# Fitting a minibinder to a blue copper domain protein

How does a small helical protein hold a site that is part greasy helix and part loop, with polar groups scattered among its aromatic rings? It has to cover nonpolar surface while leaving each charge and hydrogen-bonding group either a partner or access to water. That is the problem posed by our target, a blue (type 1) copper domain-containing protein from Bacteroidota. Every structure and outcome here is a computed prediction, not a measurement.

The target: MKKYSALIIIIITSLFACTNNSNGFEKNQDKIYEPASLEASTPIDTRDTITVIASGANMSEMQFDTKLIKVPAQKQITIKLVNESTDATMPHNFVVIKNGTANDVGQAGYKHLDNAYVSPQDENVFGHTPLAQINETVYLTFTTPNAGEHQFICSYPGHWGMMKGIFITE

The starting binder, 86 residues long: QRKKGPYNYTEKDLEDLHQMILAYARYSKAKLYRRVREEGLSPEEFAEAFAEFLENLSEKLEEFFEKFDEDYPEEFEKLVKLFENQ

Predicted complex (target, then binder):
Amino acid sequence: MKKYSALIIIIITSLFACTNNSNGFEKNQDKIYEPASLEASTPIDTRDTITVIASGANMSEMQFDTKLIKVPAQKQITIKLVNESTDATMPHNFVVIKNGTANDVGQAGYKHLDNAYVSPQDENVFGHTPLAQINETVYLTFTTPNAGEHQFICSYPGHWGMMKGIFITE
Amino acid sequence: QRKKGPYNYTEKDLEDLHQMILAYARYSKAKLYRRVREEGLSPEEFAEAFAEFLENLSEKLEEFFEKFDEDYPEEFEKLVKLFENQ
Repeated sequence: MKKYSALIIIIITSLFACTNNSNGFEKNQDKIYEPASLEASTPIDTRDTITVIASGANMSEMQFDTKLIKVPAQKQITIKLVNESTDATMPHNFVVIKNGTANDVGQAGYKHLDNAYVSPQDENVFGHTPLAQINETVYLTFTTPNAGEHQFICSYPGHWGMMKGIFITE
Repeated sequence: QRKKGPYNYTEKDLEDLHQMILAYARYSKAKLYRRVREEGLSPEEFAEAFAEFLENLSEKLEEFFEKFDEDYPEEFEKLVKLFENQ
């Protein structure tokens, strides 16, 4: 017996519904993620290049090797994303975004495969890597945003709910 | 400790996950229809490709839901309600 059949049927039927302006909501202006007190005690990472490893064999195991990056504000850094995932269908990118905008960024980007699944000129995005296939390494060189709490995600469709973290600049 | 994963899913996280799963499904459909257009599939080839699409999407979703339910059973119940009420 397929235990999740009813749920999967709901999802599949939603693909062919005639409602297409939104998923029942117009704006995903959600409450900002509250910072964890842990980031206050974390030392600032002053390296010019920060390596992030993506891994996992499927959608339920996919992850970045960290959930917190704390770096200087307004500094040019390089994010080196290494995709160590073990399933050829697990490409990943690294996207630095305004706090609380993960759904907006992901929804705007899912049709933009020619721009690493990021909508061009998305005002919520501070920078993004290209898409890394398995065993690829990709880079983002950018100037970090103003001091504050931001986020990072993988914006590949289906990934940002599992692959996300806090990007602090000070 | 198979019953609990290490991540603390908030209500906002579950709302994000709900939308992300829908985006994945829409992407999978869009990828099928792009293939149909670009390769010029016959009606018979489209029927086969569509069956494959449904099977593959269902398999990926079942795999995700099985693991999520196993690791986060209370959060999974909340996620189901989001889909039921959408």

A script chooses each mutation and applies it to the best design so far, which we call the incumbent.

## 1. Tyrosine 24 to proline

We begin in the binder's first helix, where Tyr24 rests against the target's Met59, Pro157 and Gly158. When proline is introduced, the predicted complex is weaker, and the incumbent stays. No reliable pose emerges. Proline lacks the backbone hydrogen a helix needs, so it probably distorts the helix as well as removing the ring.

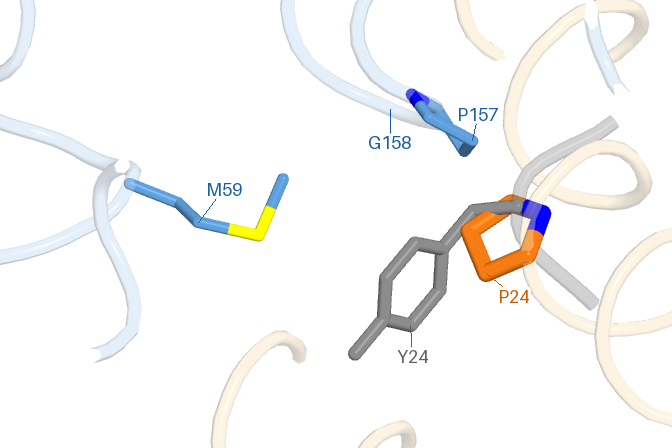
Tyrosine 24 to proline beside the target's Met59, Pro157 and Gly158, with the old side chain gray, the new one orange and target residues blue. Here and below, any dashes link polar atoms that lie close in one sampled model; only those that persist from model to model count as bonds in the text.

## 2. Methionine 20 to glutamine

One turn earlier, Met20 lies along the target loop from Gly158 to Gly161. After the mutation, predicted affinity is about level with the incumbent's, and we keep methionine. Glutamine finds no lasting contact and the pose shifts. Perhaps the new placement compensates, but the contacts do not explain the tie.

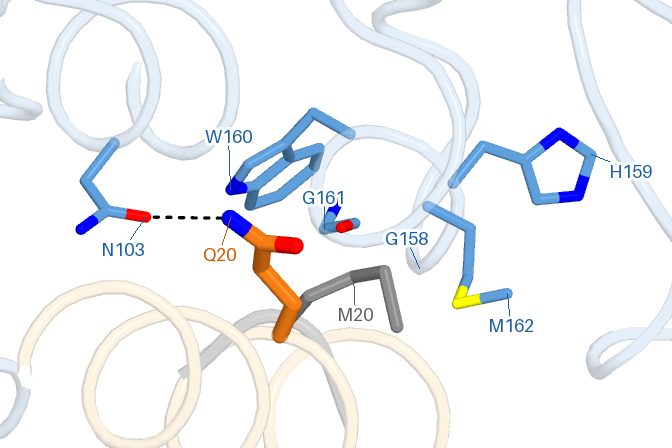
Methionine 20 to glutamine, with the target's Asn103 and Gly158 through Met162.

## 3. Tyrosine 27 to phenylalanine

Tyr27, also in the first helix, hydrogen bonds to the target's Tyr117 and packs against it, Tyr156 and Pro157. With phenylalanine, the binder is expected to bind far more avidly, and this becomes the incumbent. The hydrogen bond goes, but the ring keeps its neighbors and adds the target's Tyr110. Burying a hydroxyl costs it its water, and this aromatic cluster probably suits a plain ring better.

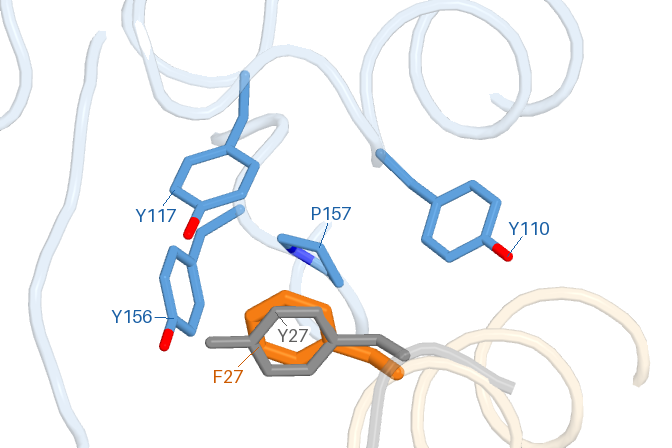
Tyrosine 27 to phenylalanine among the target's Tyr110, Tyr117, Tyr156 and Pro157.

## 4. Glutamine 19 to arginine

Gln19, in the same helix, touches the target's Phe25 and Asn103. Arginine seems to diminish predicted affinity sharply, so we discard it. It holds no steady contact, the pose shifts, and the binder's Tyr7 and Leu17 lose their packing on the target. A long, charged side chain may simply find no room here.

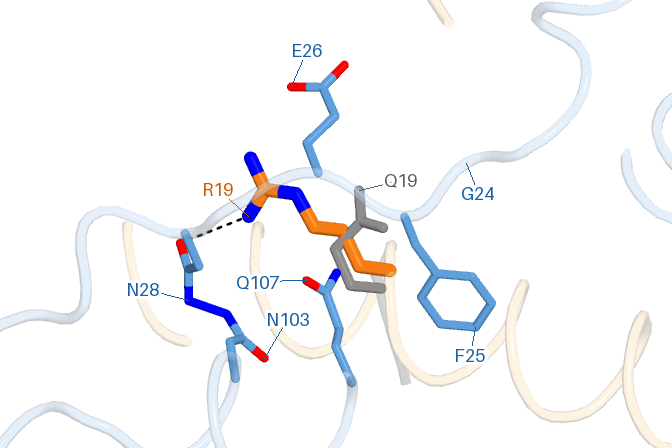
Glutamine 19 to arginine near the target's Phe25, Asn103 and Gln107.

## 5. Phenylalanine 53 to threonine

Over in the second helix, Phe53 only grazes the target's Leu15 and Phe16. The model says threonine greatly weakens the interface, and phenylalanine stays. Threonine has no stable target contact, and a salt bridge from the binder's Glu62 to the target's Lys2 disappears. Why so large a loss from so light a touch? Possibly the ring supports the binder's own fold, which a small, beta-branched residue would do poorly.

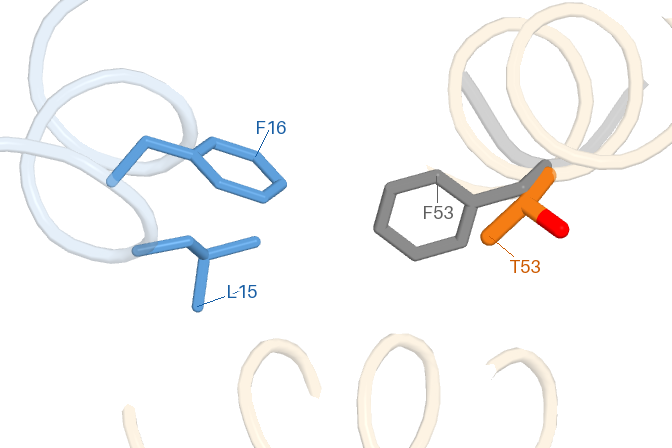
Phenylalanine 53 to threonine beside the target's Leu15 and Phe16.

## 6. Tyrosine 33 to isoleucine

Back in the first helix, Tyr33 brushes the target's Phe16. Set against the incumbent, the isoleucine variant is predicted to be worse, and is dropped. The brush is lost, as is that same Glu62 salt bridge. The shorter side chain may leave the edge of this greasy patch uncovered.

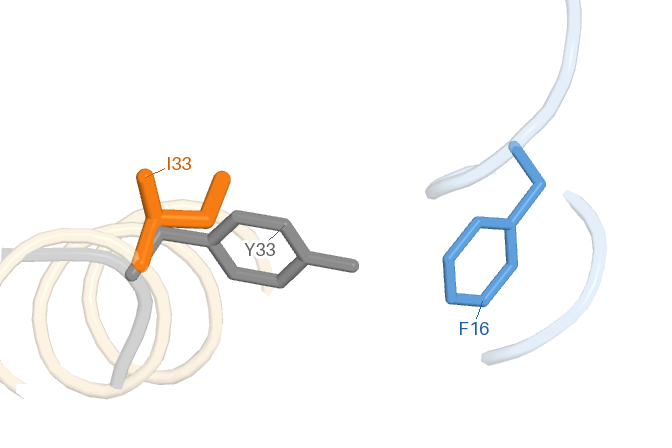
Tyrosine 33 to isoleucine beside the target's Phe16.

## 7. Alanine 30 to methionine

Ala30 sits one turn beyond Phe27 and has no regular contact with the target. When methionine goes in, the modelled complex is tighter, and we have a new incumbent. Met30 just reaches the target's Tyr110 and Lys111. A flexible, helix-friendly side chain plausibly extends the nonpolar surface that Phe27 already covers.

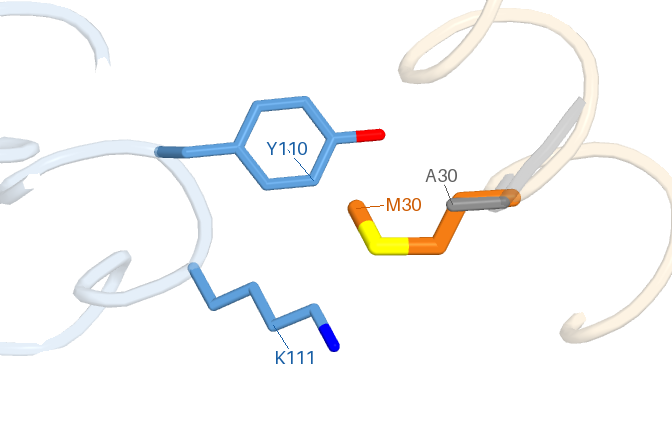
Alanine 30 to methionine beside the target's Tyr110 and Lys111.

## 8. Tyrosine 24 to leucine

We return to Tyr24, which now packs against the target's Met59 and Gly158. After this mutation, the binder shows a loss in predicted affinity, so tyrosine remains. Leucine touches the same residues, so the contacts alone do not explain it. Since leucine is comfortable in a helix, yet falls short as proline does, the broad ring itself may matter.

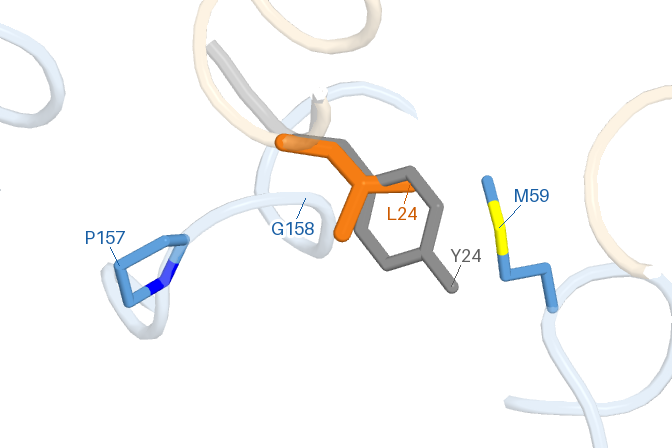
Tyrosine 24 to leucine with the target's Met59, Pro157 and Gly158.

## 9. Aspartate 69 to valine

Asp69, in the second helix, forms a salt bridge with the target's Lys3, and both hydrogen bonds to and packs against its Tyr4. With valine, the binder is expected to bind far less avidly, and the incumbent stands. No trustworthy pose is found. Valine offers neither charge nor hydrogen bonding, so the carboxylate likely anchors the target's amino terminus.

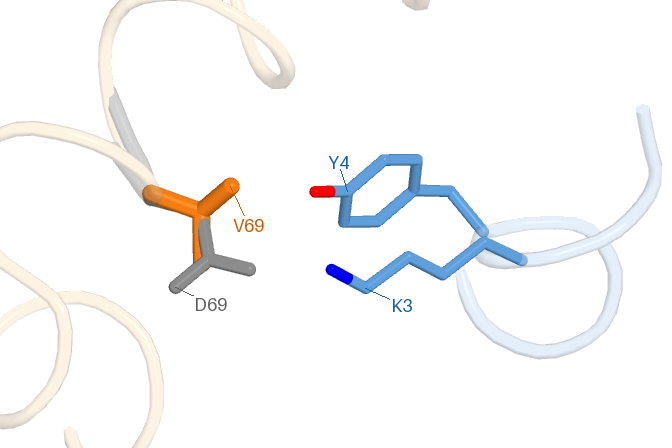
Aspartate 69 to valine, with the variant laid onto the earlier design's pose beside the target's Lys3 and Tyr4.

## 10. Arginine 26 to phenylalanine

Arg26, in the first helix, lies against the target's Leu15 and Tyr110 and hydrogen bonds to its Gln107. Phenylalanine appears to cut computed affinity steeply, and is set aside. The ring keeps Tyr110 and finds Phe25, but gives up Leu15 and Gln107. Elsewhere the binder's Asp16 and Gln86 gain polar contacts, while its Tyr7, Met20 and Tyr24 lose some packing. Arginine probably fits because it combines a greasy stem with a polar tip.

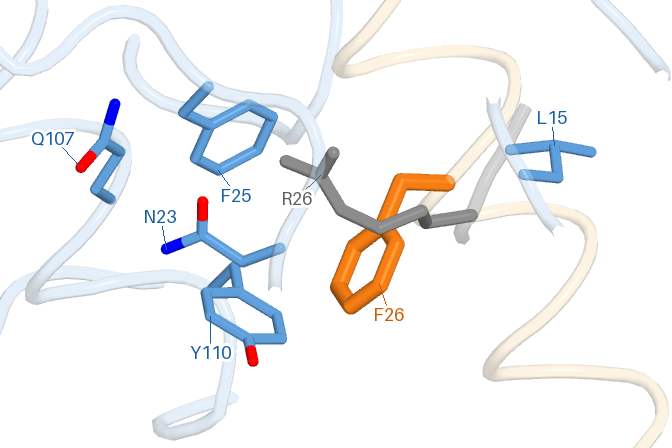
Arginine 26 to phenylalanine among the target's Leu15, Phe25, Gln107 and Tyr110.

## 11. Lysine 67 to isoleucine

The binder's Lys67, in the second helix, leans on the target's Ser60. The model says isoleucine weakens the interface severely, so we keep lysine. The binder takes a different pose, with Ile67 against the target's own Lys67. A branched, greasy residue may be ill suited to this polar edge, though with the pose changed, the cause is hard to locate.

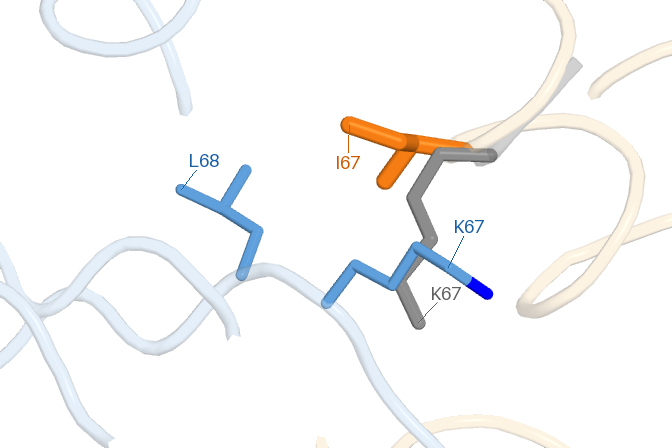
Lysine 67 to isoleucine, with the old binder laid onto the new pose near the target's Lys67 and Leu68.

## 12. Glutamine 19 to glycine

Here again is Gln19, now touching the target's Asn103. Compared with the incumbent, the glycine variant is predicted to be better, and it takes over. Gly19 lightly meets the target's Phe25, Asn103 and Trp160. The binder's Lys12 now packs against Gly100 and hydrogen bonds to its backbone, and the backbone of the binder's Glu15 bonds to Asn103, although Tyr7 leaves the target's Lys164. Glycine usually destabilizes a helix, but here it may let the surfaces approach, which fits arginine's poor showing.

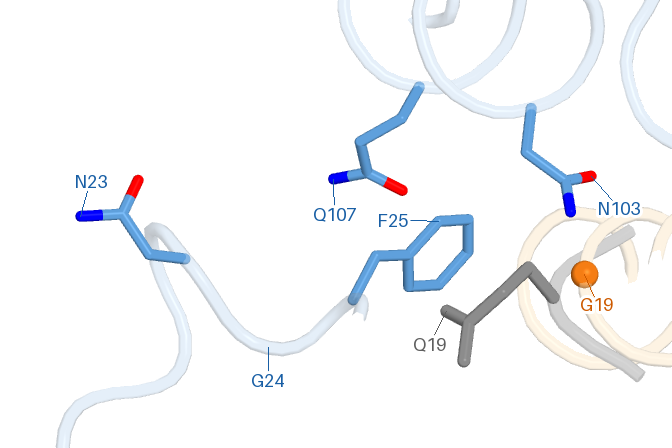
Glutamine 19 to glycine near the target's Phe25, Asn103 and Gln107.

## 13. Tyrosine 9 to phenylalanine

Tyr9, in the binder's opening loop, skims the target's Met162. When phenylalanine is introduced, the predicted complex is essentially no different, and the incumbent holds. Phe9 settles against Met162 while the binder's Met20 loses touch with it, so one contact may just replace another.

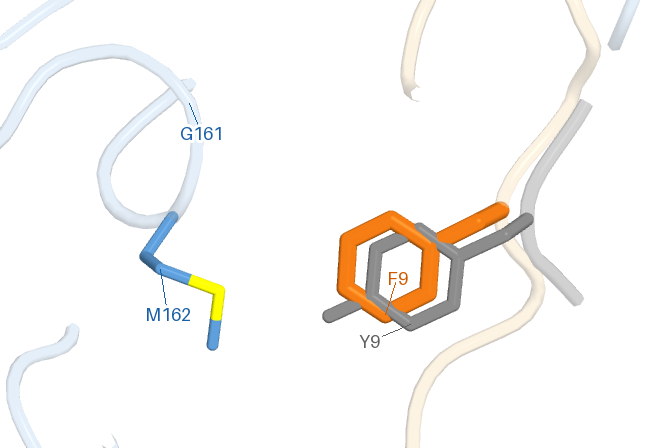
Tyrosine 9 to phenylalanine beside the target's Gly161 and Met162.

## 14. Glutamate 62 to arginine

Glu62, in the second helix, makes only glancing contact with the target's Tyr4 and Ile8. After the charge reversal, predicted affinity is roughly unchanged, and glutamate stays. Arginine grazes the same residues, plus Met1. The position is probably exposed enough to accept either charge.

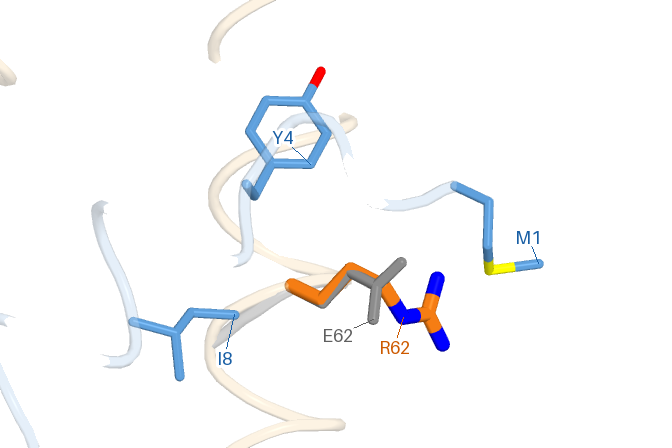
Glutamate 62 to arginine near the target's Met1, Tyr4 and Ile8.

## 15. Leucine 22 to isoleucine

Leu22, in the first helix, packs against the target's Phe25. With isoleucine, the binder is expected to bind much as before, so we retain leucine. Ile22 trades Phe25 for faint contact with Ser14 and Gln107, and the backbone of the binder's Gly19 gains a hydrogen bond to Gln107. These changes seem to cancel.

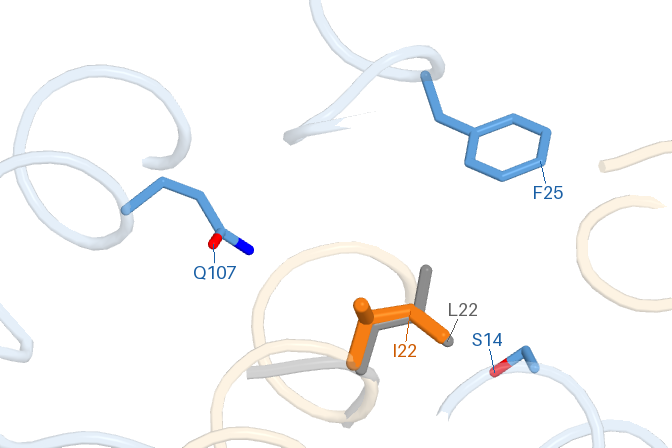
Leucine 22 to isoleucine among the target's Ser14, Phe25 and Gln107.

## What this target wants

The best design carries tyrosine 27 to phenylalanine, alanine 30 to methionine and glutamine 19 to glycine. It is predicted to bind far better than the start, with a confidently modelled interface.

Its sequence: QRKKGPYNYTEKDLEDLHGMILAYARFSKMKLYRRVREEGLSPEEFAEAFAEFLENLSEKLEEFFEKFDEDYPEEFEKLVKLFENQ

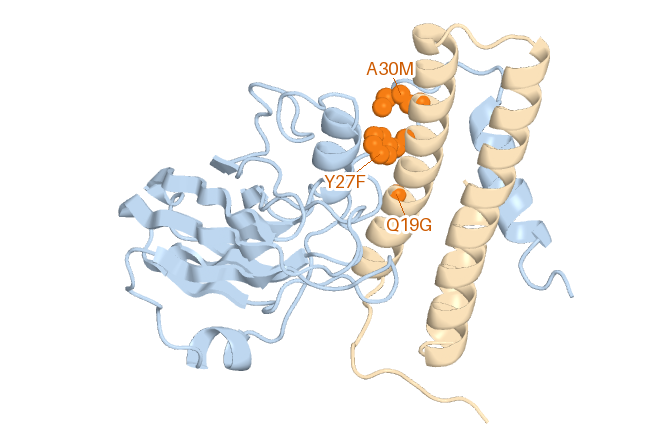
The final complex, with the target pale blue, the binder pale orange and side chains that differ from the start as orange spheres.

Along the binder's first helix, the predictions favor a plain aromatic ring at 27 for the target's tyrosine cluster, a long nonpolar side chain at 30, and minimal bulk at 19. They also favor keeping the rings at 24 and 33, and arginine at 26 to reach Gln107.

In the second helix, they favor aspartate at 69 for the target's Lys3 and Tyr4, lysine at 67 and phenylalanine at 53. The binder's Phe50, Leu54, Leu61, Phe65, Phe76 and Phe83 cover the target's greasy amino-terminal helix, though no trial tests them. Positions 9, 20, 22 and 62 each tolerate the one substitution tried.

The predictions argue against proline at 24, arginine at 19, shrinking the rings at 24, 33 and 53, and making 26, 67 or 69 purely hydrophobic. On this surface, added nonpolar character appears to pay around the tyrosine cluster, provided the charged residues that hold the interface stay in place.